Student: Which surface of the target, a GxxExxY protein from Bacteroidota, does this 82-residue minibinder cover?

Target: MKTENKIQYLTYLDVRIYDQHLMLIEAKGYSEHERPGVPKLVPAHQIGHRSKERILELDFINQPVGDSKKEKVTFDIKIVIDLGKLPDNLMGVKVIAEENADIILI

Starting binder: MRVDAVVRVDDDTLVDVRGTLRVARDSQGRLVFDLRARVRPRNESDRYGLRSAFLSAVASVLAELLARRYGGPVRVLVTLER

Predicted structure:
């Protein structure tokens, strides 16, 4: 079973909308003591805030690959989301790391 | 600026927030409210494993309040301190 865990620090977040139907999310971060792996942005299942805000909440996680020693690892990921699959009144994007969170209202 | 506040994150959950707030602009010119703070739920139950959930909820509450005050979208960054 692969261990999934939050990346320690988010250092960069950008959210852009193209052609009124695509949302590009770019995130960068690092962990001080972590195994190298595949970064992912996955829907968060946290204590909810108001659903009226229509915030897309994403956990920034690392899916380790192999048995490498823990070291300082940087992560960089870009994802594209079809806005047609999201609520029409989306107000923002939140990305949650272990030690910080960044929310951008659009 | 120093912040010492109680934030309601849901109907039954209050979170103490104590730290320092700075205001800056990111590389794209967005107004960024950068809070470095301890975030502690008042209920001492088994919620200690949900630090990032309280972090996330505080960020959302602050974003809503600040958007109302400044009349538009903002960016909120919350970083946990010991």
């Amino acid at each position: 079973m692969k261990t999934e865990n939050k990346i320690q620090y988010l250092t960069y977040l950008d959210v852009r909308i193209y052609d009124q139907h695509l949302m590009l999310i770019e995130a960068k971060g690092y962990s001080e003591h972590e195994r190298p792996g595949v970064p992912k942005l996955v829907p968060a299942h946290q204590i909810g805030h108001r659903s009226k805000e229509r915030i897309l909440e994403l956990d920034f996680i690392n899916q380790p690959v192999g048995d490498s020693k823990k070291e300082k690892v940087t992560f960089d990921i870009k994802i594209v989301i079809d806005l047609g699959k999201l609520p029409d009144n989306l107000m923002g994007v939140k990305v949650i790391a272990e030690e910080n969170a960044d929310i951008i209202l659009i | 600026m120093r912040v010492d506040a109680v934030v309601r994150v849901d109907d039954d959950t209050l979170v103490d927030v104590r730290g320092t707030l700075r205001v800056a602009r990111d590389s794209q010119g967005r107004l960024v409210f950068d809070l470095r703070a301890r975030v502690r739920p008042r209920n001492e139950s088994d919620r200690y494993g949900l630090r990032s959930a309280f972090l996330s909820a505080v960020a959302s509450v602050l974003a809503e309040l600040l958007a109302r005050r400044y009349g538009g979208p903002v960016r909120v960054l919350v970083t946990l301190e010991r």

Tutor: Mainly an exposed strand edge. The binder's fourth strand pairs with target E99 to L105, while its first helix lies over target I47, K94 and I96. All structures and binding outcomes here are computed, and none comes from an assay. Each round alters the template, meaning the best design so far.

Student: Round one makes F54V and S56Y in the helix. F54 rests against target I47, while S56 hydrogen-bonds to target K94 and touches I96. What happens?

Tutor: Computed binding goes down sharply, with no reliable placement of the binder. Tyrosine may be too bulky beside target K94, or valine too small to replace the ring.

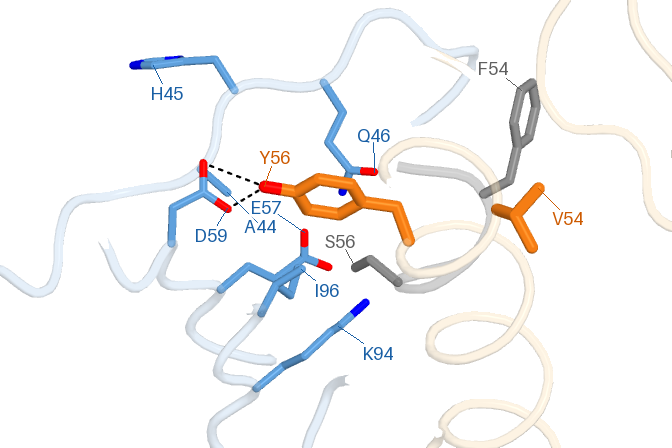
S56Y and F54V near target Q46, K94 and I96, with old side chains gray, new ones orange and target residues blue. Here and below, any dashes link polar atoms that lie close in one sampled model; the text counts only contacts that most of the models share.

Student: What about S60Y and A63K, also helical? S60 hydrogen-bonds to target K94, and A63 meets target I103.

Tutor: This variant is a far poorer predicted binder, and its position is uncertain. Both changes enlarge small interface residues, so crowding is plausible.

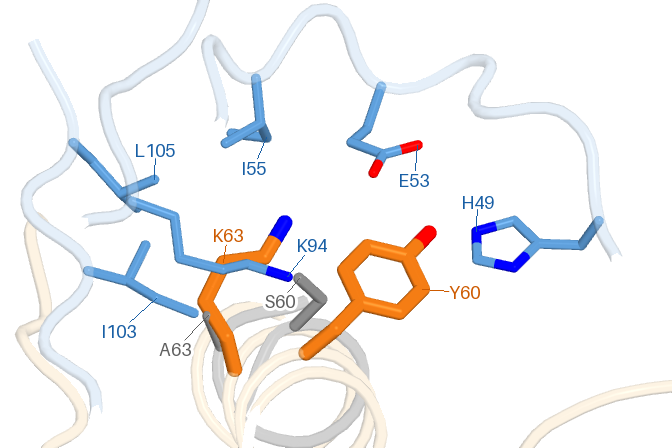
S60Y and A63K near target E53, K94 and I103.

Student: Next come R47A and V78M. Loop residue R47 has no lasting target contact; strand residue V78 pairs its backbone with target A101.

Tutor: The pair is expected to help, and becomes the template. A47 stays clear of the target, and M78 keeps the pairing. Binder R75 gains a hydrogen bond to target L13's backbone, though some packing against target N100 and L105 goes. Neither change can be credited alone.

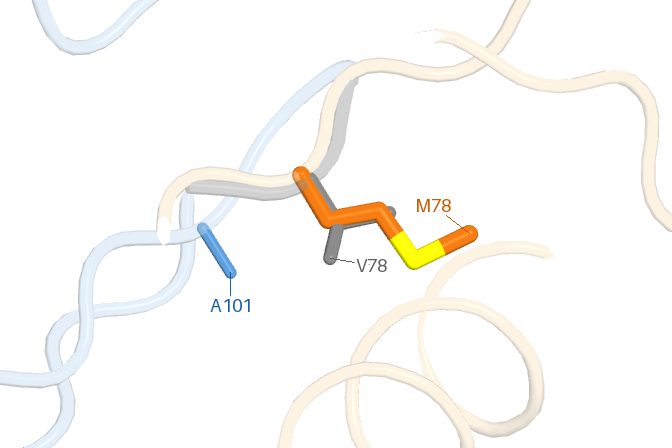
V78M beside target A101.

Student: And Q28D with S52E? Q28, in a loop, hydrogen-bonds to target D14, and helical S52 to target K6.

Tutor: Computed binding goes down. D28 forms a salt bridge with target R16, but E52 finds no steady partner, and packing against target I96 and I104 is lost. Glutamate might seem suited to a lysine, yet it may be too long here.

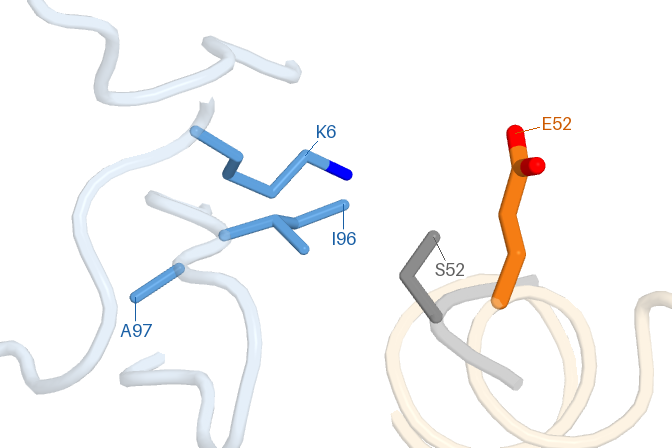
S52E near target K6, I96 and A97.

Student: Round five makes S60V and M78I, at the hydrogen bond to target K94 and the pairing with target A101.

Tutor: It underperforms badly in silico, yielding no trustworthy complex. Valine has no hydroxyl to offer the lysine, which may matter, though isoleucine could contribute too.

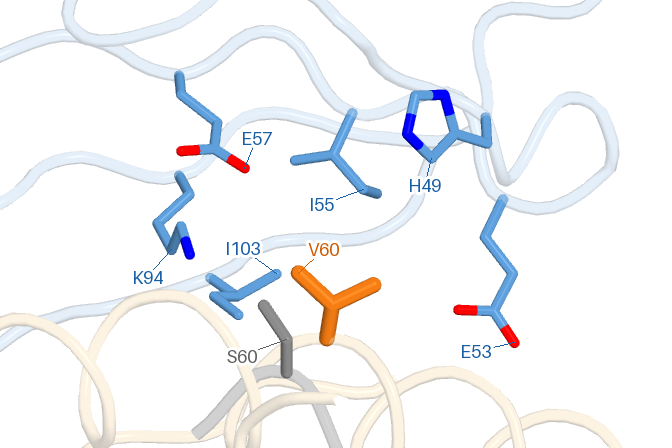
S60V near target E53, K94 and I103.

Student: How do A57T and R75Y fare? Helical A57 has no steady contact. Strand residue R75 bonds to target L13's backbone, forms a salt bridge with D102 and lies against I104.

Tutor: They are predicted to bind much worse, with no settled pose. Tyrosine cannot supply arginine's positive charge, a likely cost, although threonine's effect isn't separated.

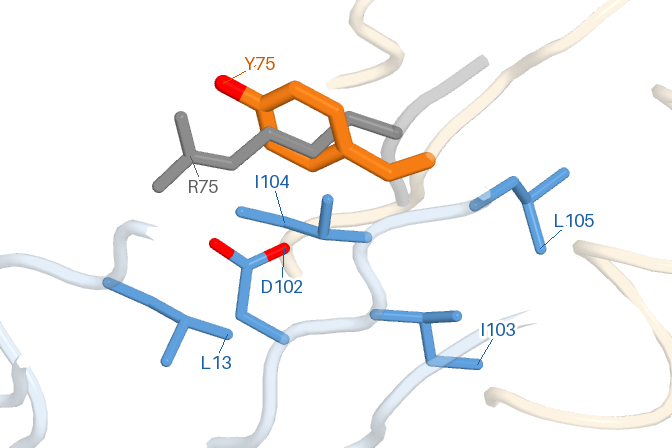
R75Y near target L13, D102 and I104.

Student: Now S52E comes with R82Q. S52 bonds to target K6, and R82, the binder's last residue, forms a salt bridge with target E99.

Tutor: Computed binding drops steeply. E52 only grazes target I47, and Q82 holds nothing steadily. Binder R51 gains a salt bridge with target E98, but giving up both original polar links probably outweighs it.

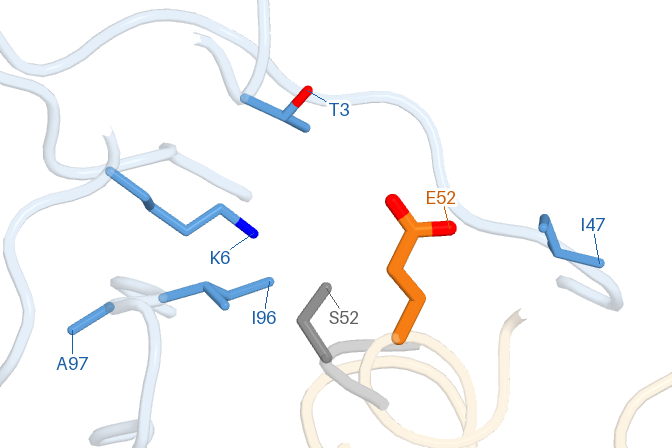
S52E near target K6, I47 and I96.

Student: Round eight changes two loop residues, E44R and G72L. Neither has a consistent target contact.

Tutor: This is a better predicted binder, and both changes carry forward. R44 still has no partner, while L72 nestles against target L105 and I106. Binder Q28 and R30 also gain bonds to target V15's backbone. Leucine plausibly covers hydrophobic surface that glycine left bare, though its effect isn't isolated.

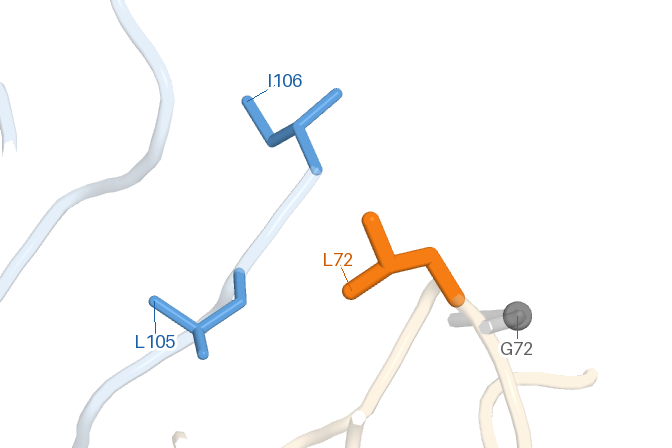
G72L beside target L105 and I106.

Student: What of R51P and S60D in the helix? R51 has a salt bridge with target E99, and S60 its hydrogen bond to target K94.

Tutor: Computed binding goes up, giving a new template. P51 merely brushes target E98, but D60 forms a salt bridge with target K94 and touches K52. The bonds to target V15 disappear, and binder S27 replaces Q28 at target D14. Aspartate probably suits the lysine by adding charge with little bulk; proline may be tolerated because the helix begins here.

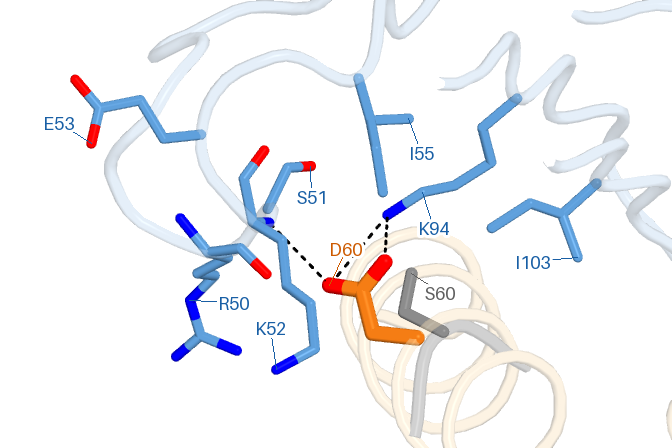
S60D near target K52, E53 and K94.

Student: Then L50D and M78V, restoring the original valine. Loop residue L50 now lacks a steady contact, and M78 pairs with target A101.

Tutor: The variant outperforms the template in silico and replaces it. V78 keeps the pairing and also nestles against target A101, while binder L77 regains target N100. D50 has no lasting partner. Valine suits strands, but methionine also came with a predicted gain, so the cause may be D50, perhaps stabilizing the start of the helix.

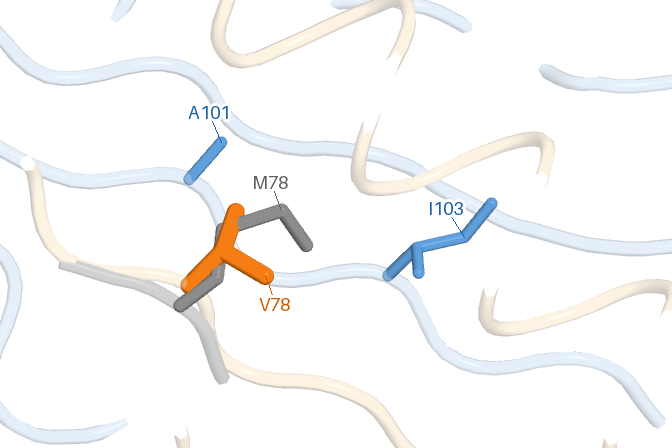
M78V near target A101 and I103.

Student: Round eleven makes D60H and A67F in the helix. D60 has its salt bridge with target K94, and A67 just reaches target L105.

Tutor: These are expected to hurt. H60 hydrogen-bonds to target E53 and K94, and F67 leans on target L105, but binder L72 loses L105 and I106. The new contacts seemingly cannot repay the lost salt bridge and loop packing.

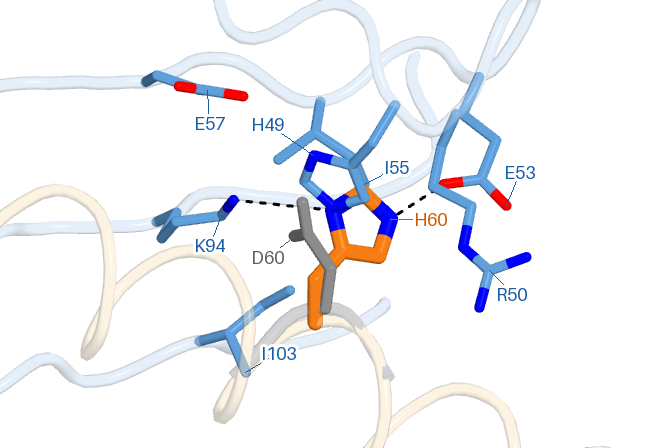
D60H near target R50, E53 and K94.

Student: And A53P with V78I? Helical A53 skims target Q46 and I47; V78 both pairs with and rests against target A101.

Tutor: That design is predicted to bind worse. P53 still skims target I47, but neighboring S52 loses its bond to target K6. I78 keeps only the backbone pairing. Proline may disturb the helix, or isoleucine may fit awkwardly; size alone wouldn't explain it, since methionine was accepted.

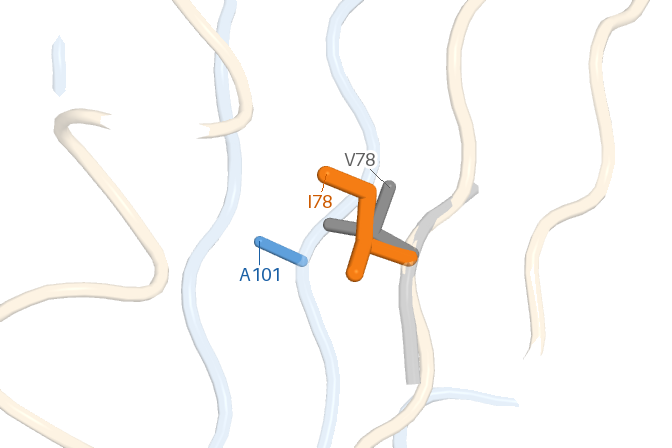
V78I beside target A101.

Student: Next are L72F and R75Y. L72 covers target L105 and I106, and R75 engages target L13, D102 and I104.

Tutor: Computed binding falls a long way, and no dependable pose emerges. Tyrosine at 75 has now fared poorly with different companions, which casts suspicion on it without clearing F72.

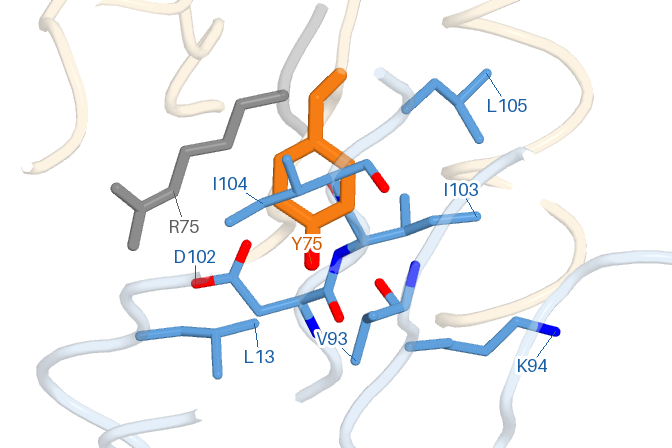
R75Y near target L13, D102 and I104, with the variant laid onto the earlier design's pose.

Student: What about S56E and R75F? S56 hydrogen-bonds to target K94, and R75 has those same partners.

Tutor: The result is a much poorer predicted binder that cannot be placed with confidence. Phenylalanine offers neither charge nor side-chain hydrogen bonds, and glutamate, like tyrosine earlier, may overfill position 56.

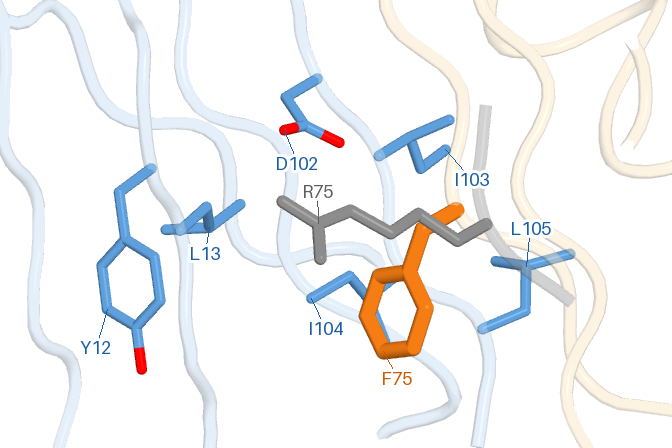
R75F near target L13, D102 and I104, with the variant overlaid on the earlier design's pose.

Student: Round fifteen makes A59M and A63L. Both helical alanines touch target I103, and A63 also meets L105.

Tutor: They are expected to hurt a great deal. M59 spreads across target K94 and A101 to I103, while L63 retains only L105. Binder L72 loses target L105 and I106, and binder Q28 loses target R16. Larger side chains may wedge the helix away, so extra contacts need not mean a better fit.

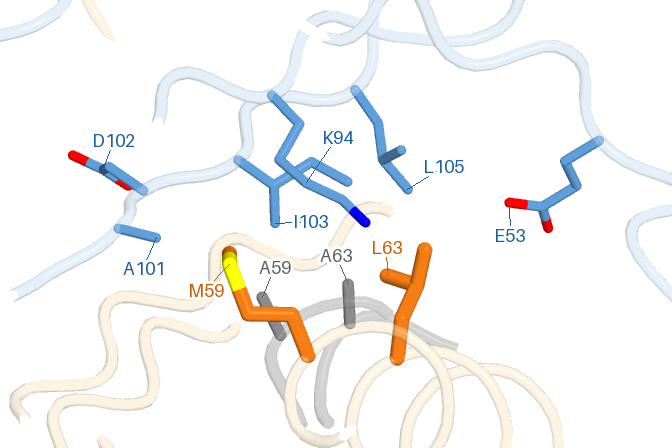
A59M and A63L near target K94, I103 and L105.

Student: And R75W with L80A, both in the strand? R75 holds target L13, D102 and I104; L80 pairs its backbone with target E99.

Tutor: This underperforms heavily in silico. The binder shifts, neither new residue keeps a steady contact, and binder R82 loses its salt bridge with target E99. Losing arginine again seems costly, and alanine may weaken the strand's end.

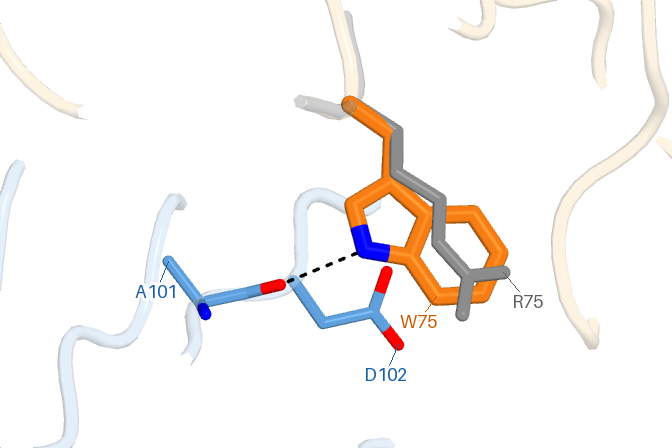
R75W near target A101 and D102, with the old binder laid onto the new pose.

Student: Which design comes out best, then?

Tutor: The round-ten template, carrying E44R, R47A, L50D, R51P, S60D and G72L. It has a confidently modelled interface and is predicted to bind far better than the start.

Final binder: MRVDAVVRVDDDTLVDVRGTLRVARDSQGRLVFDLRARVRPRNRSDAYGDPSAFLSAVADVLAELLARRYGLPVRVLVTLER

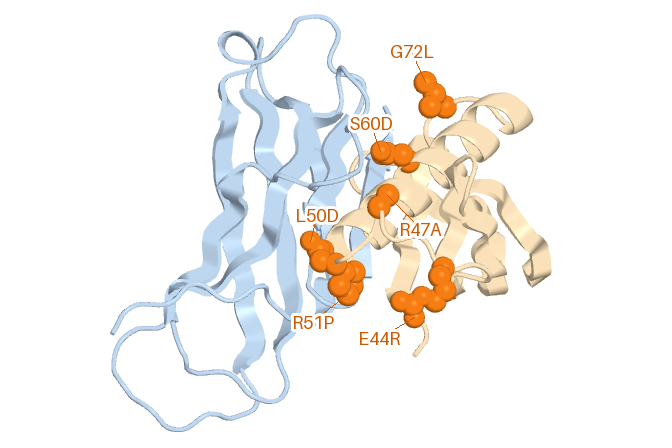
The final complex, with the target pale blue, the binder pale orange and side chains differing from the start as orange spheres.

Student: So what does this target want from a binder?

Tutor: The predictions favor a strand whose V74, V76, V78 and L80 pair with the backbone of target L105, I103, A101 and E99. They favor arginine at binder 75 for target D102 and L13, arginine at 82 for target E99, and leucine at 72 over target L105 and I106. Along the helix, they favor serine at 52 for target K6, serine at 56 and aspartate at 60 for target K94, and alanines at 59 and 63 against target I103.

They disfavor aromatics at binder 75, glutamate at 52, isoleucine at 78, and added bulk at 56, 59, 60 or 63. Because changes always came in pairs, each preference is an inference, best supported at 75, where every replacement came with a large predicted loss.